Interviewer: The target is hemerythrin from Selenomonadaceae, with the sequence: MAIITWNDEFSVGIPKFDEEHKKLVTMINNLHAAMKEGRGKDTMEELLLSLTKYVNTHFSHEETLMAKYNYPNYEKHKKIHDDFKVKVMEYKCLYDKNLLPANQLLTVLRDWLLKHICDTDRDYGPFLEKHM

The starting design is a 68-residue minibinder: SYMTIEDLIERAKRVSPEAGKELREFADPVLKMNADVKSAEGKRDLYERLHAAAKEILLEVEEKARAQ

Structure prediction before any mutation:
């Protein structure tokens, strides 16, 4: 079963970013499915690496658009992105060393992503729709 | 009283050369991110995040070594 089911309440009002958020949800659900199926450590590491790379790409895309249109909360939003990058890097390091169980990793990723989309990313939607 | 990032790396090396290398490989990209942060407040905040994360990694590595 999926650990996250997309809900239209998650929409930020910008179709491109909604599609990117849906892809992040899919990647987290794939990690969860791999864990539940007992897939090997190498598979989990590959899925986590792919997620990390896509998170960086997605954050870069949001930050570029926010900077282009002078989004007032750009610096606060980027700080939240940078803090998460550090957390993901830390948890990947601990997971690769067998110091962090996979379920704890997935919980942190799920909870952060949902909170970020619902509380933080939605703030930029009305602004960007108006100024783009 | 606060250990620097380099102090944490040196302490990790005392557990093993691999632990020291891995902690440096974790810290260096974040230090690079921190250098690109524009505000002094933002630099302090990201550095403190890095420091807390590096310390957590070190303590977990040390605990695992003691349990072996």
């Amino acid at each position: 079963m999926a650990i996250i089911t997309w809900n239209d309440e998650f929409s930020v009002g910008i179709p491109k970013f909604d599609e990117e958020h849906k892809k992040l949800v899919t990647m987290i659900n794939n990690l969860h499915a791999a864990m539940k199926e007992g897939r090997g450590k190498d598979t989990m590491e590959e899925l986590l690496l792919s997620l990390t790379k896509y998170v960086n790409t997605h954050f870069s895309h949001e930050e570029t658009l926010m900077a282009k249109y002078n989004y007032p909360n750009y610096e606060k939003h980027k700080k939240i992105h940078d803090d998460f990058k550090v957390k993901v890097m830390e948890y990947k390091c601990l997971y690769d060393k067998n110091l962090l169980p996979a379920n704890q990793l997935l919980t942190v990723l799920r909870d952060w992503l949902l909170k970020h989309i619902c509380d933080t990313d939605r703030d930029y939607g009305p602004f960007l729709e108006k100024h783009m | 009283s606060y250990m620097t990032i380099e102090d944490l790396i040196e302490r990790a090396k005392r557990v093993s050369p691999e632990a020291g290398k891995e902690l440096r490989e974790f810290a260096d990209p974040v230090l690079k991110m921190n250098a690109d942060v524009k505000s002094a407040e933002g630099k302090r905040d990201l550095y403190e995040r890095l420091h807390a994360a590096a310390k957590e990694i070190l303590l977990e590595v040390e605990e695992k070594a003691r349990a072996q």

Designer: All structures and binding outcomes here are computed predictions, not measurements.

Interviewer: How does changing the binder's glutamate 56 to arginine affect affinity?

Designer: It probably raises it, according to the prediction. Glu56, on binder helix 3, sits close to the target's Glu90, so negative faces negative. Arginine turns that likely repulsion into a salt bridge, and the substitution is kept.

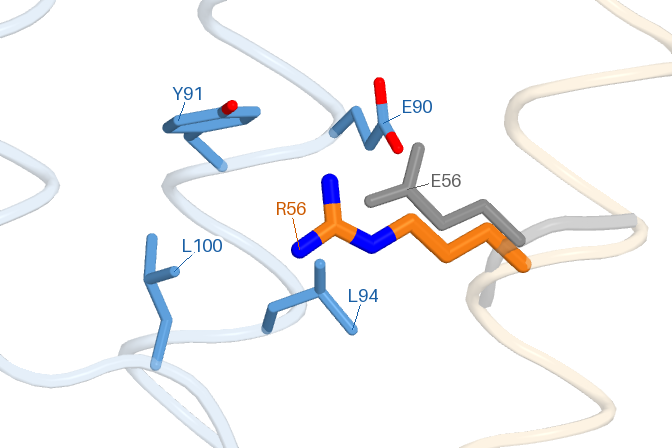
Glutamate 56 to arginine, with the old side chain gray, the new one orange, and target residues including Glu90 and Leu94 blue. Throughout, dashed lines are the polar contacts of just the one model drawn; some don't hold up in repeat predictions, and the text doesn't count them.

Interviewer: True or false: changing arginine 49 to tyrosine would outperform the best design so far.

Designer: False, it is predicted to underperform badly. Arg49, also on binder helix 3, forms a salt bridge with the target's Asp83, which neutral tyrosine cannot do. The variant has no reliable placement on the target, so its contacts are unknown.

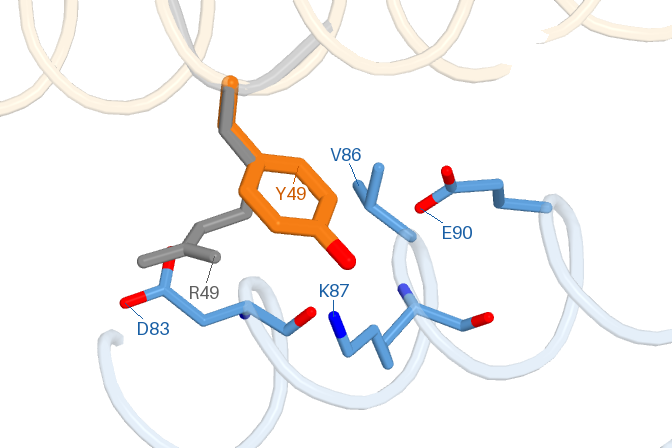
Arginine 49 to tyrosine, overlaid on the earlier design's pose near target Asp83 and Val86.

Interviewer: Is binding worse if we change arginine 56 to valine?

Designer: Yes, far worse in the prediction, with no convincing bound arrangement. Valine is short and uncharged, so the salt bridge to target Glu90 is impossible. It also suits helices less well, which may add to the cost.

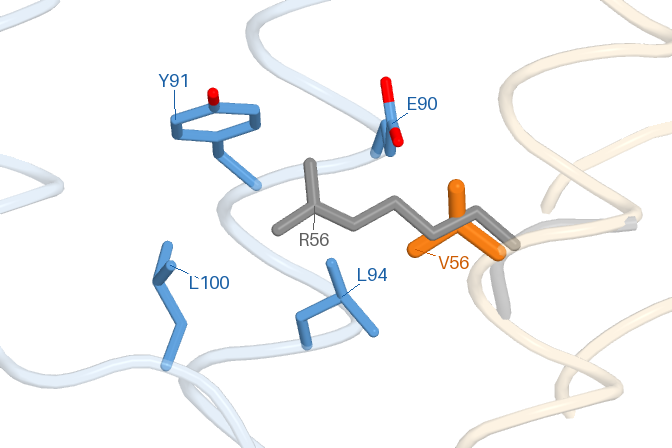
Arginine 56 to valine, overlaid on the earlier design's pose near target Glu90 and Leu94.

Interviewer: True or false: after changing alanine 53 to arginine, the binder no longer binds as well.

Designer: True, it is predicted to bind much less well. Ala53 on binder helix 3 lies against target Glu90. A positive charge sounds attractive there, but no dependable complex emerges, perhaps because arginine has too little room.

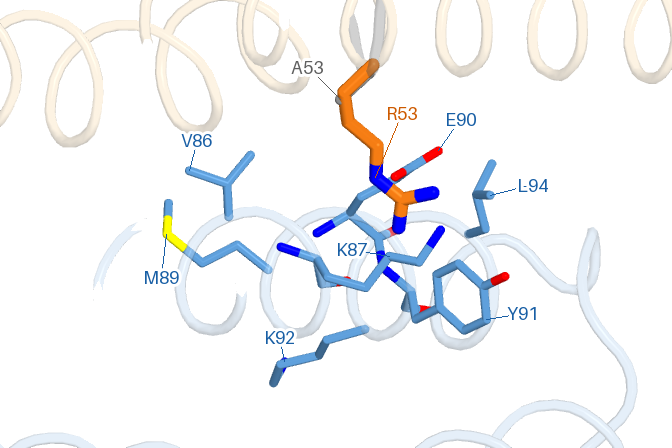
Arginine replacing alanine 53, overlaid on the earlier design's pose near target Val86, Lys87 and Glu90.

Interviewer: Would glutamate 60 to leucine be a gain or a loss?

Designer: A predicted gain. Both side chains rest against the target's Leu94 from binder helix 3, and that hydrophobic neighbour plausibly prefers an uncharged partner. The best design so far now carries Arg56 and Leu60.

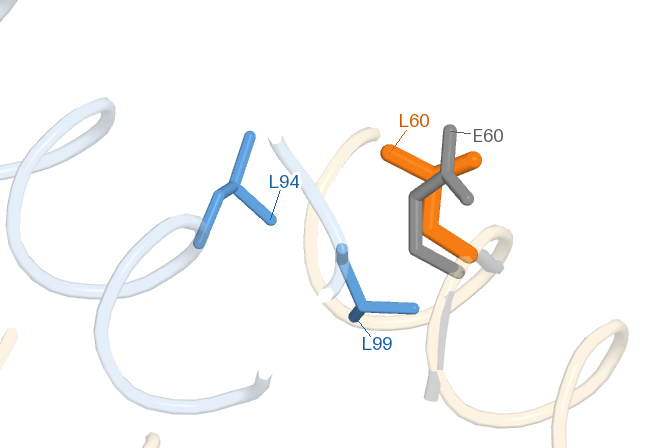
Glutamate 60 to leucine, beside target Leu94 and Leu99.

Interviewer: What would you expect from phenylalanine 26 to tyrosine?

Designer: Expect much weaker binding. Phe26, on binder helix 2, lies across target Met89 and Glu90. Tyrosine keeps those contacts, reaches target Cys93 and hydrogen-bonds to the backbone of target Val86, while the binder's Arg49 loses touch with that valine. Accommodating the hydroxyl may cost more than the new bond returns.

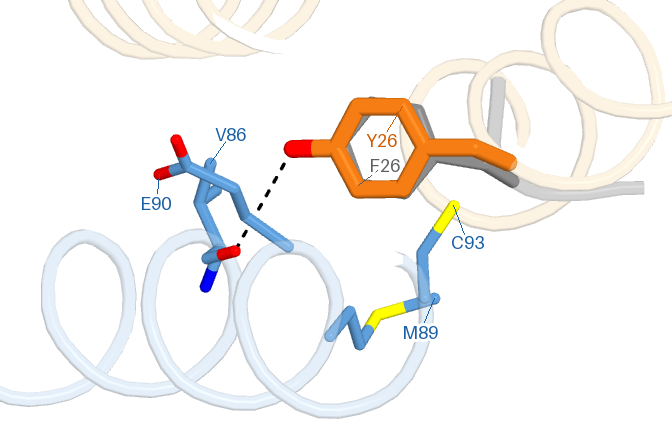
Phenylalanine 26 to tyrosine, with target Val86, Met89, Glu90 and Cys93.

Interviewer: With Leu60 now in the binder, how does arginine 49 to tyrosine change affinity?

Designer: It lowers predicted affinity sharply. Tyrosine touches target Asp83 and Val86 as arginine does, and it removes a positive charge near target Lys79. But the salt bridge to Asp83 is gone, and that appears to matter more.

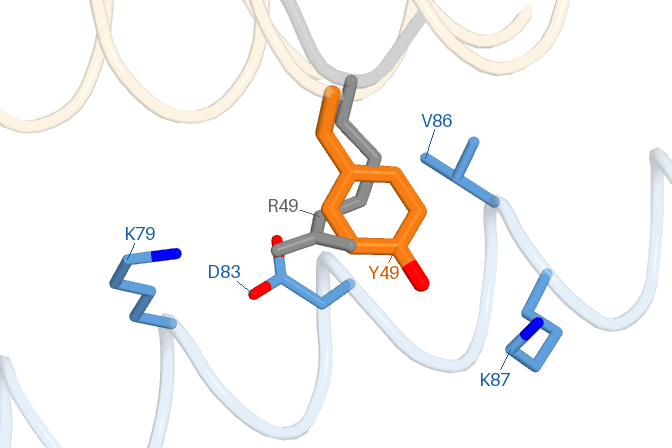
Arginine 49 to tyrosine, with target Lys79, Asp83 and Val86.

Interviewer: True or false: valine 61 to lysine would beat the best design so far.

Designer: False, it is predicted to fall short. Val61 on binder helix 3 sits against the target's Lys97, whereas lysine only grazes that residue and target Leu99. Lost packing is a likely cause, and bringing like charges together may contribute.

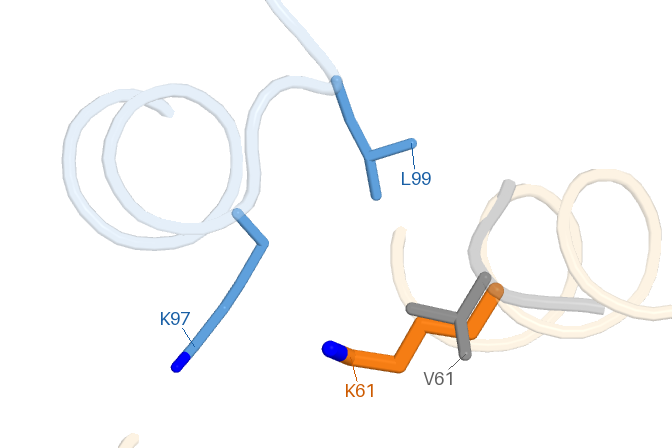
Valine 61 to lysine, beside target Lys97 and Leu99.

Interviewer: Is the variant with phenylalanine 26 changed to threonine a worse binder?

Designer: Yes, it is predicted to be far worse, and it cannot be placed with confidence. Small, polar threonine probably cannot cover the surface of target Met89 and Glu90 that the ring occupies.

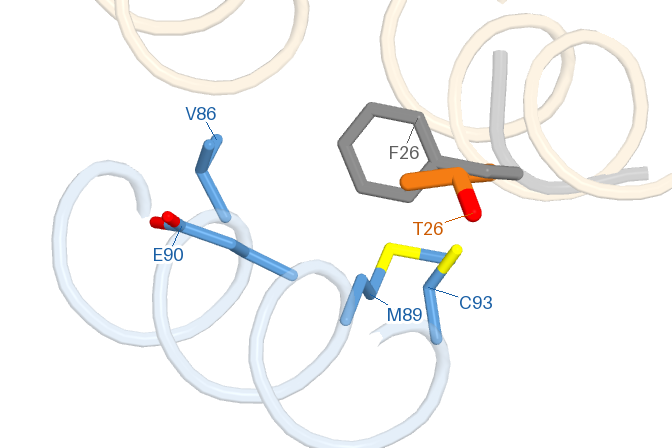
Phenylalanine 26 to threonine, with target Met89 and Glu90.

Interviewer: True or false: changing methionine 33 to glutamate weakens binding.

Designer: True, and the predicted loss is large. Met33 on binder helix 2 leans on target Asp82 and Lys85. With glutamate, the bound arrangement is uncertain. Repulsion from the aspartate and lost packing may outweigh any attraction to the lysine.

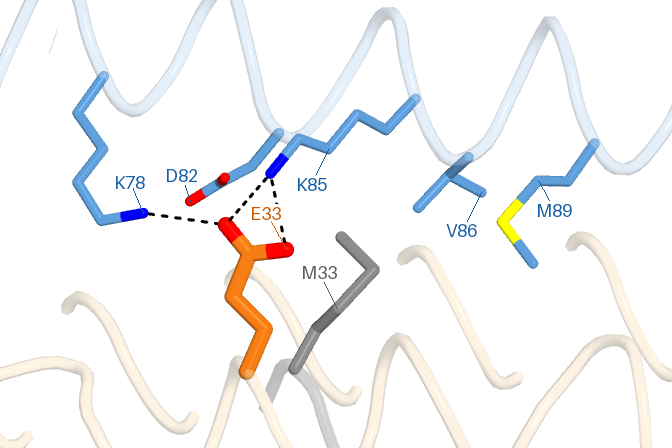
Methionine 33 to glutamate, with target Asp82, Lys85 and Met89.

Interviewer: Is lysine 64 to glutamine a gain or a loss?

Designer: Neither, as predicted binding is about the same. From binder helix 3, both residues hydrogen-bond to the backbone of target Lys97 and touch target Leu99, which suggests that the charge is dispensable. The binder keeps Lys64.

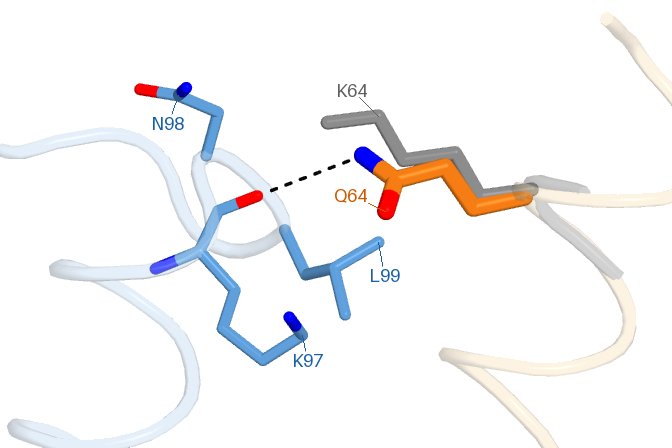
Lysine 64 to glutamine, beside target Lys97, Asn98 and Leu99.

Interviewer: What should we expect if this step changes leucine 60 to alanine?

Designer: Expect stronger binding, probably. Leucine rests on target Leu94, while alanine only brushes it and target Leu99, so the contacts do not explain the gain. Close packing here seems unnecessary. The best design so far now carries Arg56 and Ala60.

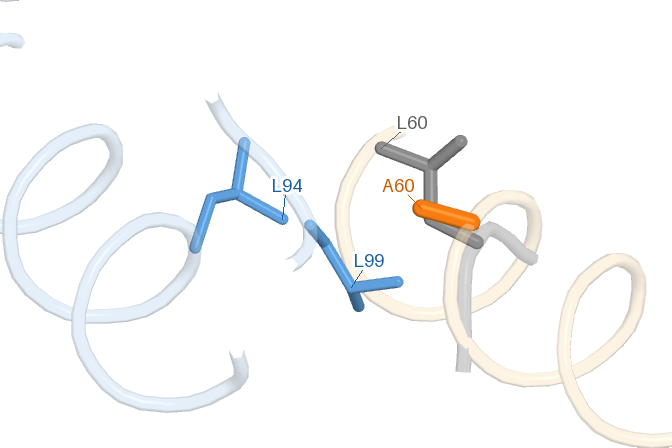
Leucine 60 to alanine, beside target Leu94 and Leu99.

Interviewer: How does valine 30 to tryptophan change affinity?

Designer: Predicted affinity drops steeply. Val30 on binder helix 2 fits against target Val86 and Met89, whereas tryptophan meets Lys85 and Val86. The binder's Pro29 also loses target Met89, and its Met33 loses target Asp82 and Lys85. The bulky ring seems to pry its neighbours off the surface.

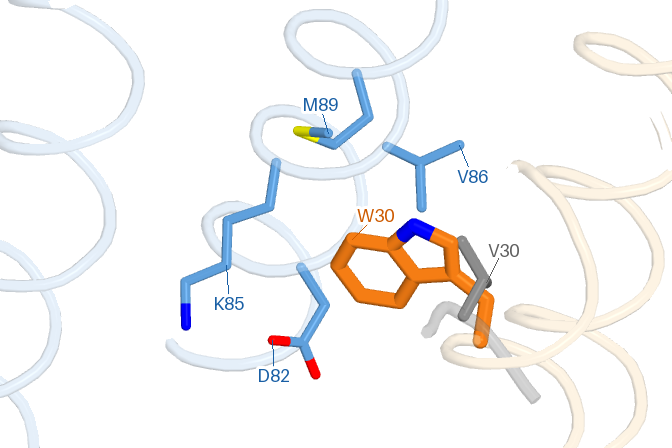
Valine 30 to tryptophan, with target Asp82, Lys85, Val86 and Met89.

Interviewer: True or false: arginine 49 to phenylalanine would outperform the best design so far.

Designer: False, its modelled binding is far weaker. The ring touches target Asp83 and Val86 but cannot replace arginine's salt bridge to the aspartate. As with tyrosine, packing apparently fails to make up for the charge pair.

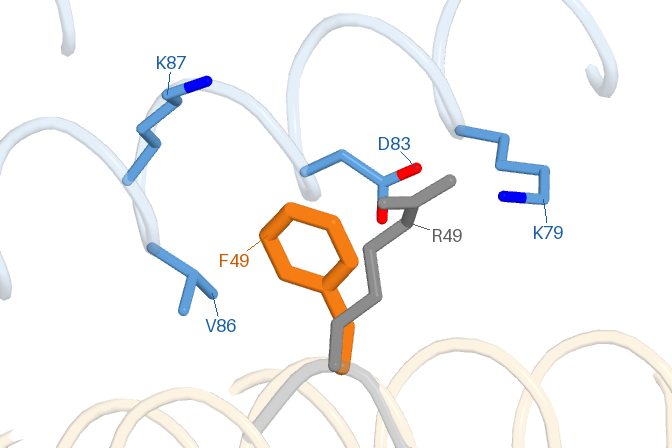
Arginine 49 to phenylalanine, with target Lys79, Asp83 and Val86.

Interviewer: Does alanine 53 to histidine make a worse binder?

Designer: Yes, a much worse one in the prediction. Alanine touches just Glu90 on the target, while histidine hydrogen-bonds to it and also reaches Val86 and Lys87. Those added contacts do not account for the loss, though crowding might.

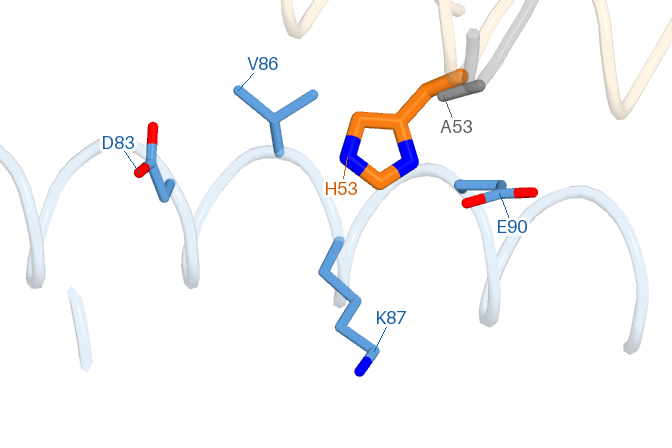
Alanine 53 to histidine, with target Val86, Lys87 and Glu90.

Interviewer: True or false: with isoleucine 57 changed to methionine, the binder no longer holds the target as well.

Designer: True, computed binding is far weaker. Either residue on binder helix 3 contacts target Glu90, Cys93 and Leu94, so the partners alone give no explanation. Branched isoleucine may fill the space better than the more flexible methionine.

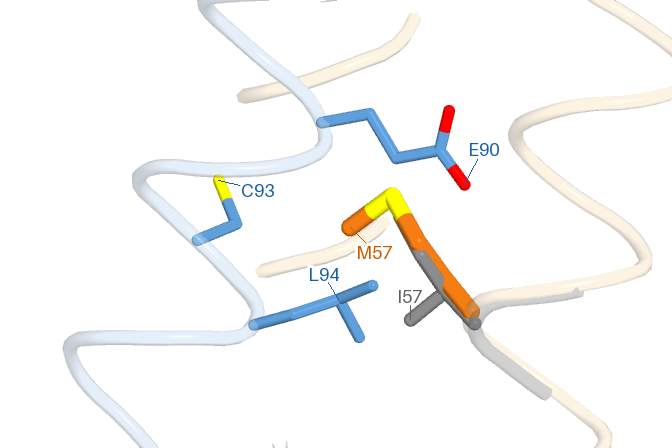
Isoleucine 57 to methionine, with target Glu90, Cys93 and Leu94.

Interviewer: Would phenylalanine 26 to methionine be a gain or a loss?

Designer: A predicted loss, though milder than those with tyrosine or threonine. Methionine keeps the contacts with target Met89 and Glu90. Staying nonpolar probably helps, but a flat ring may fit this surface better.

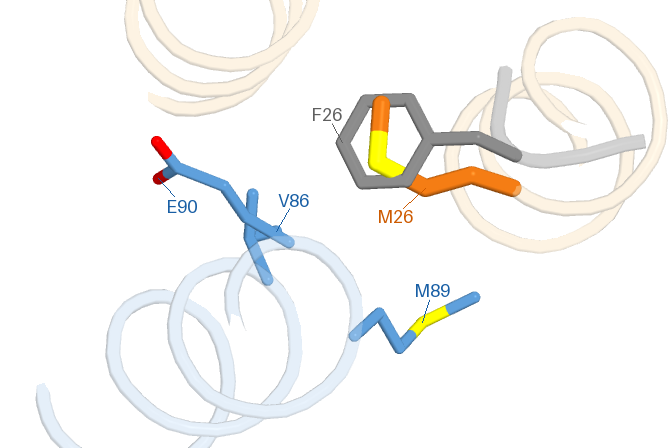
Phenylalanine 26 to methionine, with target Met89 and Glu90.

Interviewer: What would you expect from alanine 53 to tyrosine?

Designer: Expect far weaker binding, with no trustworthy complex to inspect. Arginine, histidine and tyrosine differ in chemistry but are all much larger than alanine, which points to a tight space against target Glu90.

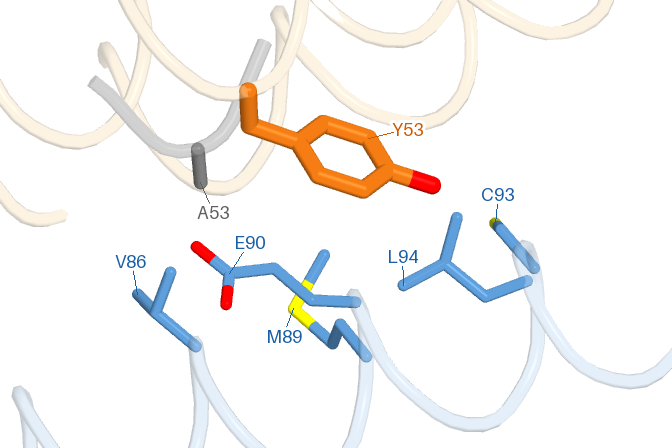
Alanine 53 to tyrosine, with target Val86, Glu90 and Leu94.

Interviewer: With Ala60 in the binder, how does methionine 33 to glutamate change affinity?

Designer: It again lowers predicted affinity greatly and leaves the binder without a clear placement. As in the earlier step, an acid seems a poor replacement for methionine against target Asp82 and Lys85. Methionine stays.

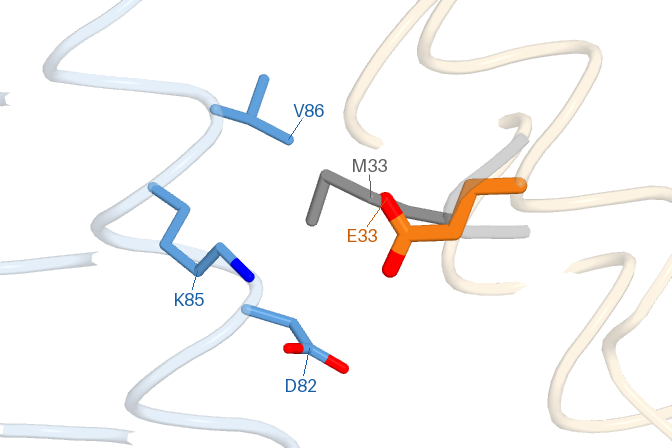
Methionine 33 to glutamate, with target Asp82, Lys85 and Val86.

Interviewer: Which design ranks best overall?

Designer: The one combining glutamate 56 to arginine and glutamate 60 to alanine. It is predicted to bind far better than the start, and its interface is modelled with confidence. Its sequence is: SYMTIEDLIERAKRVSPEAGKELREFADPVLKMNADVKSAEGKRDLYERLHAAAKRILLAVEEKARAQ

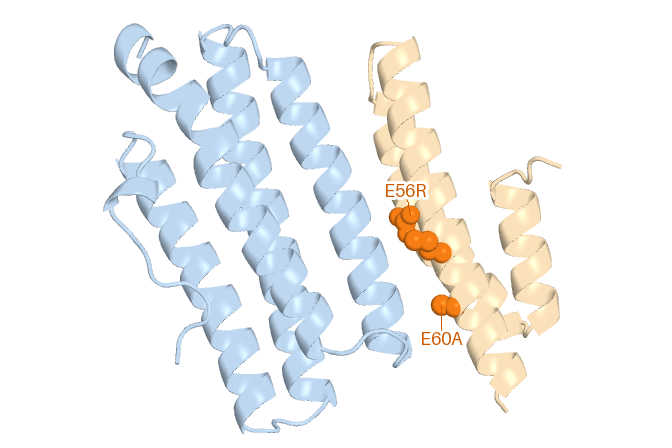
The whole final complex, with the target pale blue, the binder pale orange, and the substituted Arg56 and Ala60 side chains as orange spheres.

Interviewer: So what does this target want from a binder?

Designer: The predictions favor positive side chains on binder helix 3 that pair with the target's acids: Arg49 with target Asp83, and Arg56 with target Glu90. They also favor nonpolar residues of particular shapes. The binder's Phe26 covers target Met89 and Glu90, its Val30 meets Val86 and Met89, and its Met33 lies along Asp82 and Lys85. Its Ile57 fits against target Glu90, Cys93 and Leu94, and its Val61 against Lys97.

Among the residues tried, small alanine does best at binder positions 53 and 60, while position 64 accepts lysine or glutamine as a hydrogen-bond partner for the target backbone. On the binder, the predictions argue against acids at 33, 56 and 60, aromatic rings at 49, valine at 56, lysine at 61, and bulk at 30 or 53. Even conservative substitutions, such as tyrosine at 26 or methionine at 57, are disfavored, although they keep or add contacts at those positions.